# Antibody Fv design against an Acer pentatricopeptide repeat-containing protein

Target, a pentatricopeptide repeat-containing protein from Acer (possibly one domain): MYAESGEAESARKVFSDLKRKDTMAWTSMIIGLAMHGHGEEALSTFKRMQEDATVSPDQITYIGVLCACSHVGLVEKGQRHFTEMINVYGIEPTIEHYGCMVDLLSRAGYFEEAERLFRKQQQL

Starting Fv, numbered sequentially along each chain: VH: EVKLDETGGGLVQPGRPMKLSCVASGFDFENRLMNWVRQSPEKGLEWVAQIFKGFYLVETYYSDSVKGRFTISRDDSKSSVYLQMNNLRAEDMGIYYCTSNYYAIIYWGQGTLVTVSA VL: DVVMTQTPLSLPVSLGDQASISCRSSQSSLYGNGNNLLHWYLQKPGQSPKLLIYKASERASGVPDRFSGSGSGTDFTLKISRVEAEDLGVYFCSQITFDGFTFGGGTKLEIK

A model of the two together, with the target as the first chain:
Amino acid sequence: MYAESGEAESARKVFSDLKRKDTMAWTSMIIGLAMHGHGEEALSTFKRMQEDATVSPDQITYIGVLCACSHVGLVEKGQRHFTEMINVYGIEPTIEHYGCMVDLLSRAGYFEEAERLFRKQQQL
Amino acid sequence: EVKLDETGGGLVQPGRPMKLSCVASGFDFENRLMNWVRQSPEKGLEWVAQIFKGFYLVETYYSDSVKGRFTISRDDSKSSVYLQMNNLRAEDMGIYYCTSNYYAIIYWGQGTLVTVSA
Amino acid sequence: DVVMTQTPLSLPVSLGDQASISCRSSQSSLYGNGNNLLHWYLQKPGQSPKLLIYKASERASGVPDRFSGSGSGTDFTLKISRVEAEDLGVYFCSQITFDGFTFGGGTKLEIK
Repeated sequence: MYAESGEAESARKVFSDLKRKDTMAWTSMIIGLAMHGHGEEALSTFKRMQEDATVSPDQITYIGVLCACSHVGLVEKGQRHFTEMINVYGIEPTIEHYGCMVDLLSRAGYFEEAERLFRKQQQL
Repeated sequence: EVKLDETGGGLVQPGRPMKLSCVASGFDFENRLMNWVRQSPEKGLEWVAQIFKGFYLVETYYSDSVKGRFTISRDDSKSSVYLQMNNLRAEDMGIYYCTSNYYAIIYWGQGTLVTVSA
Repeated sequence: DVVMTQTPLSLPVSLGDQASISCRSSQSSLYGNGNNLLHWYLQKPGQSPKLLIYKASERASGVPDRFSGSGSGTDFTLKISRVEAEDLGVYFCSQITFDGFTFGGGTKLEIK
């Protein structure tokens, strides 16, 4: 769904024009934004998703959210979203979620914490 | 088998402190969401506090009725959760359960009774 | 400031009866449809509470299929199709908020 900058405006317009946004539509936009360097916009989009009473985030949504946190370098927000995923939405972390957190911690210079978490990830 | 074993309850005078302990076994304690929940005849079940030890930051949450008076903590090397209760009041009386959750509270200890009386 | 209101407070039944317990939240969830936040617990005499239903309708491990949960938004129902002696006790609903849990006041299921 998400593409390079000119195609990014087309993807945003397609998403905006959707009459009804389901979990997949929200998740695809969040992931696309996160993967293409628009991490803050991805987090903004996630906040809008949370305000929609008709949908709920899933495992894949949170991969996008944590990836966005990693690319922007938001260590505290990344941990808070990880906790929210478990506590609010009941989503058990997968190897991909731990991978996002290892990347976030590594990019932020928390190398001992990242290494400990990487070892836990390998046990999965 | 998962076990949560609370200790430290008993009789305490109003205004005095007390510390509860909970030892966990039978599951991966690291990165687990842990809570204290209390029960009284007057208020029923009442959530008290939660602790999550994240990757570099510990997150704690408290009900409004105990903020500023109670402190939840944990020691992962001992698989233990603690509740330091300061300035105890009559309304704090009840059975205190150590609990563990994901989305819902899945595991409950047997509870430890806290009695606040002069 | 979520308040969970359960009705009835006491529910006398005969064994084999159908029972229905209601739980109402004072506000809709800010975290989607609300069903993923609503859970039911049973506390039998002399025991700790135990998870019965999670996410409004999902039975916890070992819970018989005579228990069912339903509802959404602010109104939720627990039904027992045929009450057995082991079902007696106090039923609690709860709703998770971002930073904690709120419990209903409980419904005592007891023999007439």

All structures and binding outcomes here come from computation, and nothing has been measured.

## 1. Heavy Y102R, light T97P

Heavy Tyr102 in CDR-H3 rests on target Ile86 and Glu92, while light Thr97 in CDR-L3 grazes target Asn87 and Val88. The mutant is predicted to bind far more weakly than the starting design. It has no reliable pose, so the cause is unclear.

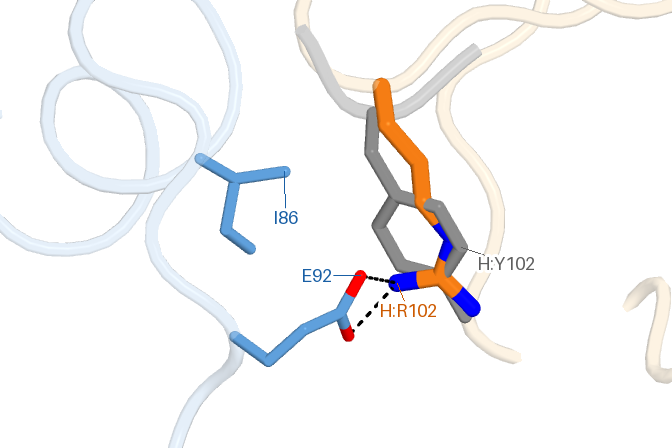
Heavy Y102R near target Ile86 and Glu92, with the old side chain gray, the new one orange and target residues blue. Each close-up shows one of several predicted models, with close polar atoms joined by dashes; a bond that most other predictions lack is treated as absent in the text.

## 2. Heavy Y56F, E59S and N101S

Heavy Tyr56 in CDR-H2 lies against target Val75, Gln79, Tyr110 and Glu113 and hydrogen-bonds to the Glu76 backbone. Heavy Glu59 and Asn101 hydrogen-bond to target Thr83 and Asn87, respectively. Predicted binding is sharply reduced. No dependable pose emerges, perhaps because all three replacements remove or shorten polar groups.

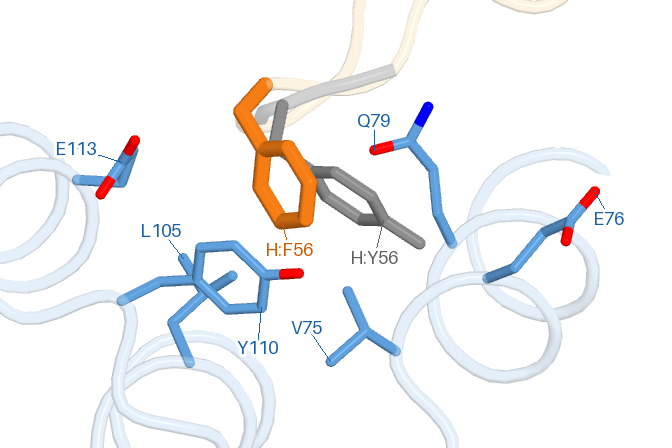
Heavy Y56F near target Glu76, Gln79 and Tyr110.

## 3. Heavy L57G, light G32H

The heavy Leu57 backbone hydrogen-bonds to target Gln79, and light Gly32 in CDR-L1 skims the target loop around Ala53. These replacements are expected to hurt badly. The placement becomes uncertain, and adding or removing glycine may alter either loop's shape.

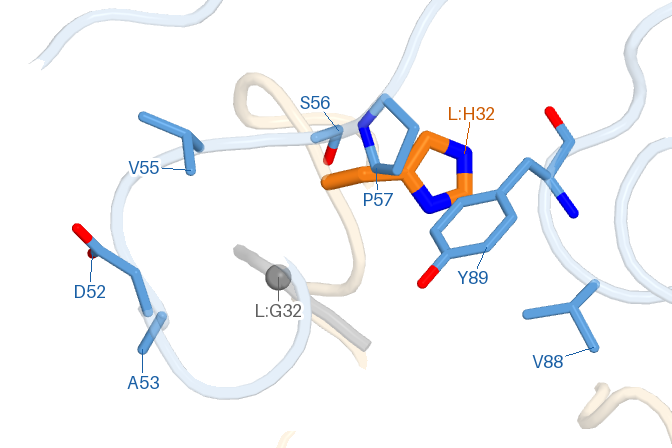
Light G32H laid onto the earlier pose, near target Asp52, Ala53 and Val55.

## 4. Heavy E59I, light Y31R and F98H

Heavy Glu59 hydrogen-bonds to target Thr83, light Tyr31 covers target Val88 and Tyr89, and light Phe98 leans on target Glu84. The modelled interface deteriorates severely. Without a trustworthy pose, no single replacement can be blamed.

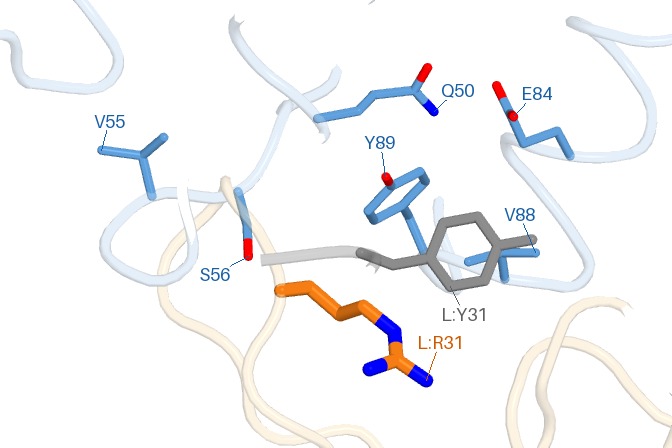
Light Y31R laid onto the earlier pose, near target Val88 and Tyr89.

## 5. Heavy L33R, light L37F

Heavy Leu33 in CDR-H1 sits against target Asn87, and light Leu37 against target Val88. The pair is predicted to weaken binding greatly. The pose is unresolved, though crowding by the larger side chains is plausible.

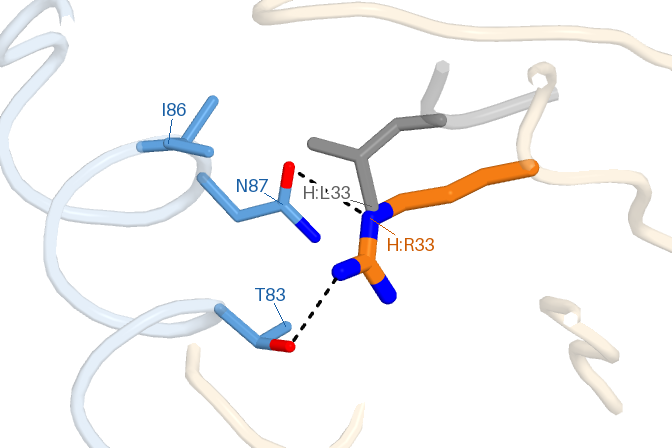
Heavy L33R near target Thr83, Ile86 and Asn87.

## 6. Heavy F55R and Y56E

Heavy Phe55 occupies a hydrophobic patch of target Phe82, Met101, Leu105 and Leu117, with heavy Tyr56 alongside on target Gln79 and Tyr110. Predicted binding is essentially unchanged, and the starting design remains the current lead.

The Fv docks differently. Heavy Arg55 contacts target Tyr110 and forms a salt bridge with Glu113, and both new residues make backbone hydrogen bonds to target Glu76. These polar contacts may offset the lost packing.

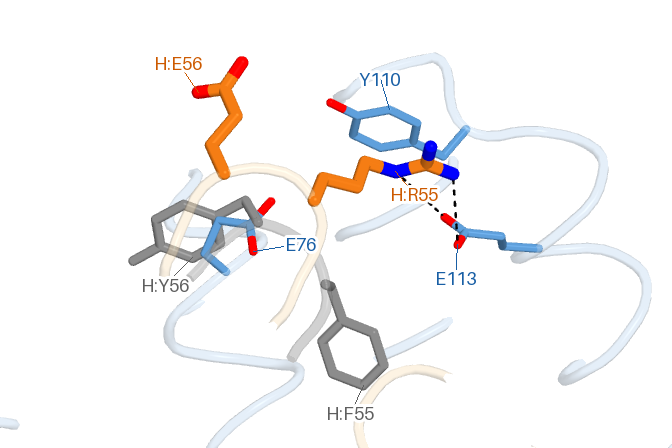
Heavy F55R and Y56E near target Glu76, Tyr110 and Glu113, with the old binder laid onto the new pose.

## 7. Heavy E30L and L33M, light K55Y

Heavy Glu30 forms a salt bridge with target Arg116, heavy Leu33 meets target Asn87, and light Lys55 in CDR-L2 brushes target Tyr89 and Gly90. This mutant is predicted to bind much more weakly. It finds no convincing pose, and losing the salt bridge may contribute.

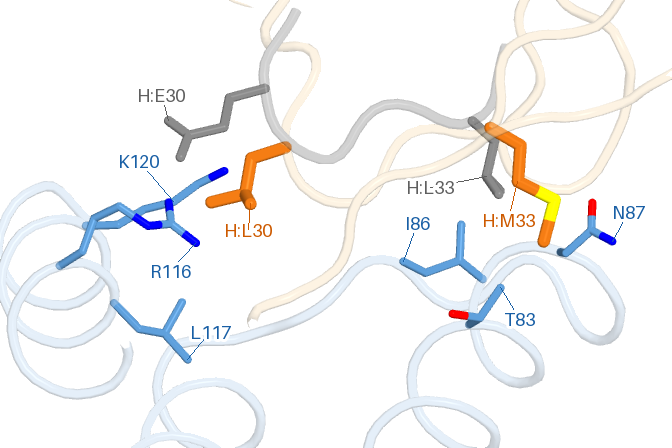
Heavy L33M and E30L laid onto the earlier pose, near target Asn87, Arg116 and Lys120.

## 8. Heavy G54A, light T97S and F98I

Heavy Gly54 lies just within reach of target Gln79 and Arg116, light Thr97 grazes target Asn87 and Val88, and light Phe98 rests on target Glu84. The modelled interface improves, and this mutant becomes the current lead.

Heavy Ala54 presses its methyl group against target Gln79, light Ile98 spans target Arg80, Thr83 and Glu84, and light Ser97 stays peripheral. Heavy Tyr102 loses its packing, but a closer fit along this target helix probably compensates.

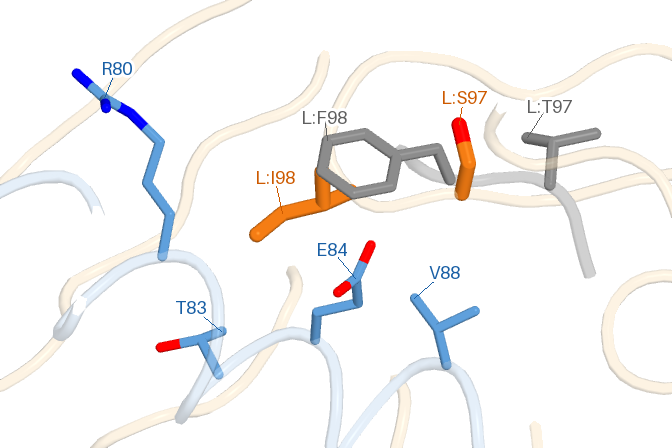
Light F98I and T97S near target Arg80, Thr83, Glu84 and Val88.

## 9. Heavy Y56T, light N33R

Heavy Tyr56 now touches target Val75, Leu105 and Tyr110 and hydrogen-bonds to Gln79. Light Asn33 scarcely reaches target Gln50. The replacements are predicted to strengthen binding greatly, and both are carried forward.

Heavy Thr56 keeps the hydrogen bonds to target Gln79 and fits against Tyr110 and Glu113, while light Arg33 gains a salt bridge with target Glu84. The smaller polar side chain, the new charge pair or both could be responsible.

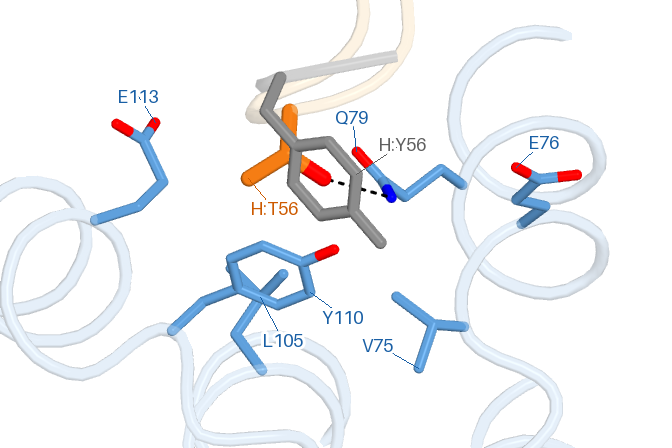
Heavy Y56T near target Gln79, Tyr110 and Glu113.

## 10. Heavy N31D and L57D, light G34R

Heavy Asn31 contacts target Phe82, Thr83 and Asn87, and heavy Leu57 contacts target Glu76 and Gln79. Light Gly34 has no lasting contact. Predicted binding falls far below that of the current lead.

Heavy Asp31 pairs with target Lys120, but heavy Asp28 and Glu30 lose their salt bridges, suggesting that the added acid competes with its neighbors. Heavy Asp57 disengages, possibly repelled by target Glu76, and light Arg34 only brushes target Ala53.

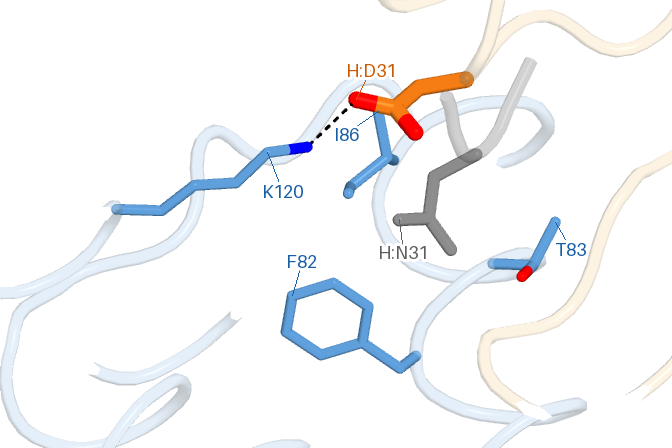
Heavy N31D near target Phe82, Thr83 and Lys120.

## 11. Heavy F55L and Y103W, light K55D

Heavy Phe55 fills the hydrophobic patch, heavy Tyr103 lies across target Ile86 and Gly90 through Glu92, and light Lys55 skims target Tyr89 and Gly90. The combination is expected to hurt considerably.

Heavy Leu55 retains target Leu105 and Leu117 but loses Phe82 and Met101, so it likely underfills the patch. Heavy Trp103 shifts toward target Val88 and Tyr89, and light Asp55 makes no steady contact.

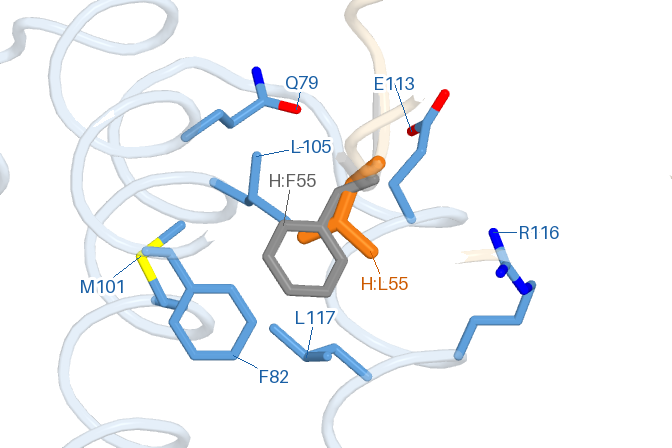
Heavy F55L near target Phe82, Met101, Leu105 and Leu117.

## 12. Heavy L33I, light L30D

Heavy Leu33 holds target Asn87 through packing and a backbone hydrogen bond, while light Leu30 grazes target Glu51. A large drop in binding is predicted.

Heavy Ile33 keeps those contacts and adds target Thr83, but heavy Asn101 lets go of target Asn87. Isoleucine's branching may disturb the local fit, and light Asp30, now out of contact, may be repelled by target Glu51.

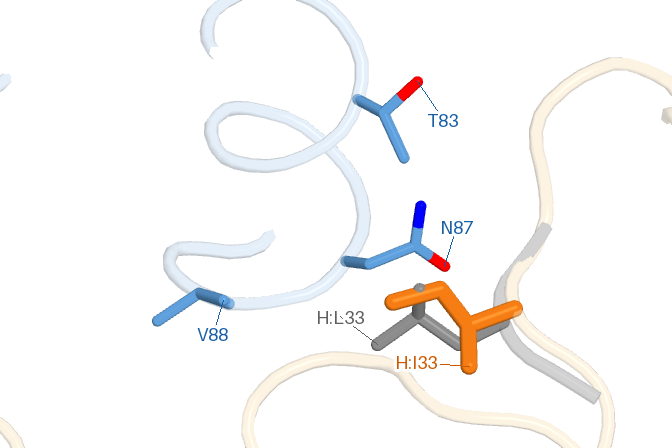
Heavy L33I near target Thr83, Asn87 and Val88.

## 13. Heavy T56Y, light N35V

Heavy Thr56 hydrogen-bonds to target Gln79 and touches Tyr110 and Glu113. Light Asn35 barely meets target Ala53. The modelled interface deteriorates substantially.

Heavy Tyr56 regains its broad contacts, but heavy Phe55 loses target Leu105, hinting that the rings compete for space. Light Val35 remains marginal, though light Asn36 loses its hydrogen bond to target Ser56, so either replacement may matter.

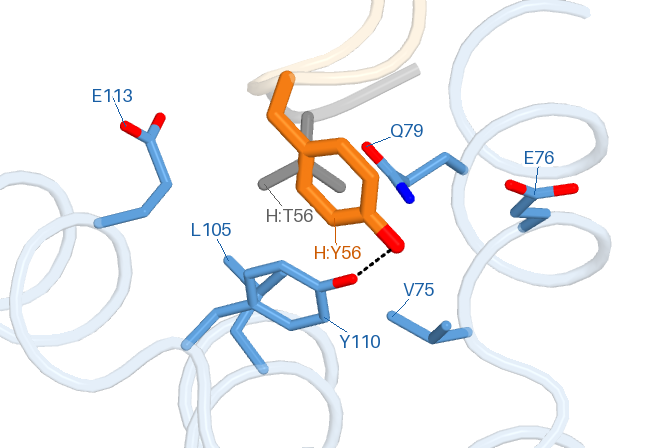
Heavy T56Y near target Gln79, Leu105 and Tyr110.

## 14. Light Y31H, G32N and S97I

Light Tyr31, Gly32 and Ser97 make only glancing contact with target Gln50, Glu51 and Val88, respectively. Binding is predicted to be much weaker.

Light His31 and Ile97 lose touch with the target, light Asn32 stays marginal, and heavy Glu59 leaves target Arg80. These modest changes do not readily explain so large a drop.

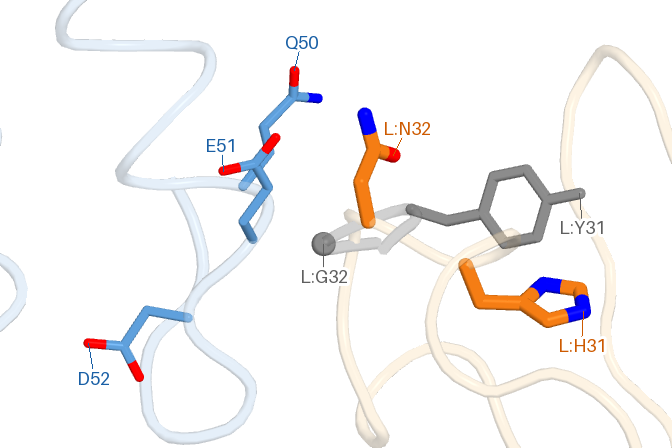
Light G32N and Y31H near target Gln50, Glu51 and Asp52.

## 15. Heavy Y103S, light R33W and K55V

Heavy Tyr103 covers target Ile86 and Gly90 through Glu92, light Arg33 pairs with target Glu84, and light Lys55 brushes target Tyr89 and Gly90. Predicted binding is reduced.

Heavy Ser103 hardly reaches the target, and light Val55 has no steady contact. Light Trp33 lies on target Glu84 and Val88 but cannot form a salt bridge. Losing both aromatic coverage and a charge pair is the likely cost.

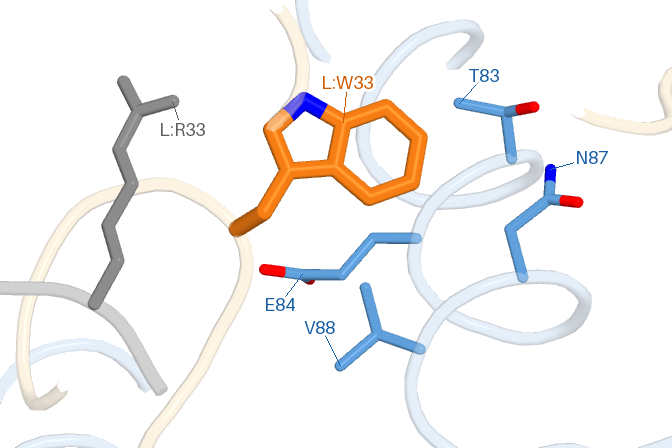
Light R33W near target Glu84 and Val88, with the old binder laid onto the new pose.

## 16. Light Y31K and D99E

Light Tyr31 just reaches target Gln50, and light Asp99 has no stable contact. The mutant is predicted to bind more tightly and takes over as the current lead.

Light Lys31 forms a salt bridge with target Glu51, while light Glu99 stays off the target. Heavy Tyr103 shifts onto target Val88 and Tyr89, and heavy Asn101 releases target Asn87. The new charge pair is a plausible cause, although the replacements are not tested separately.

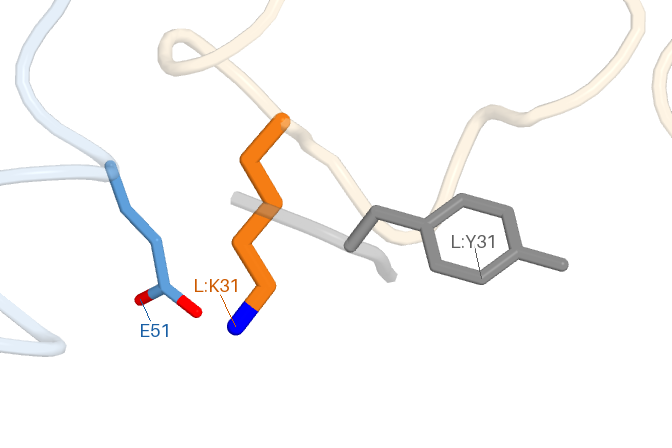
Light Y31K near target Glu51, with the old binder laid onto the new pose.

## 17. Heavy F55P and Y103N, light G34P

Heavy Phe55 fills the hydrophobic patch, heavy Tyr103 lies along target Asn87 through Gly90, and light Gly34 has no steady partner. These replacements are predicted to weaken binding.

Heavy Pro55 keeps only target Leu105 and Glu113, and heavy Asn103 nearly disengages. Light Pro34 reaches target Gln50, which apparently cannot make up for the missing aromatic rings.

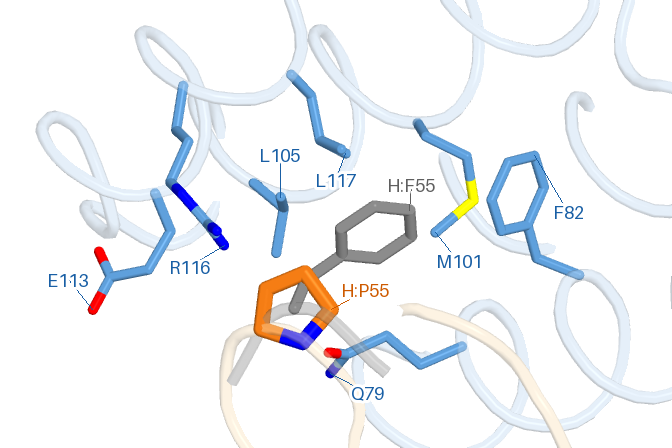
Heavy F55P near target Phe82, Met101, Leu105 and Leu117.

## Best design and what the predictions favor

Mutant 16 is the best overall, with a confidently modelled interface and far tighter predicted binding than the start. It carries heavy G54A and Y56T and light Y31K, N33R, T97S, F98I and D99E.

Final sequence: VH: EVKLDETGGGLVQPGRPMKLSCVASGFDFENRLMNWVRQSPEKGLEWVAQIFKAFTLVETYYSDSVKGRFTISRDDSKSSVYLQMNNLRAEDMGIYYCTSNYYAIIYWGQGTLVTVSA VL: DVVMTQTPLSLPVSLGDQASISCRSSQSSLKGRGNNLLHWYLQKPGQSPKLLIYKASERASGVPDRFSGSGSGTDFTLKISRVEAEDLGVYFCSQISIEGFTFGGGTKLEIK

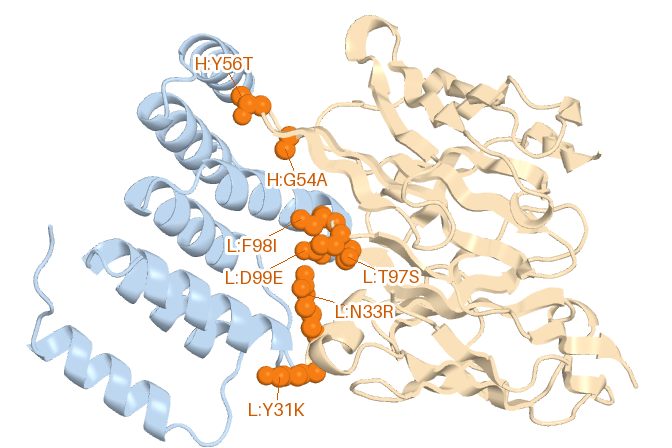
The final complex, with the target pale blue, the binder pale orange and side chains that differ from the start as orange spheres.

Every mutant combines replacements, so individual preferences are inferred. In this pose, the predictions favor aromatic side chains at heavy 55, filling the patch around target Phe82 and Leu105, and at heavy 103, covering target Val88 through Gly90. Along the target helix from Gln79 to Asn87, they favor compact alanine and threonine at heavy 54 and 56, leucine at heavy 33 and 57, and isoleucine at light 98.

Favored charges complement the target. Acids at heavy 28, 30 and 59 meet target Lys120, Arg116 and Arg80, while light Lys31 and Arg33 meet target Glu51 and Glu84.

The predictions argue against shrinking heavy 55 or 103, replacing heavy Leu33 or light Gly32, and adding acids at heavy 31, heavy 57 or light 30.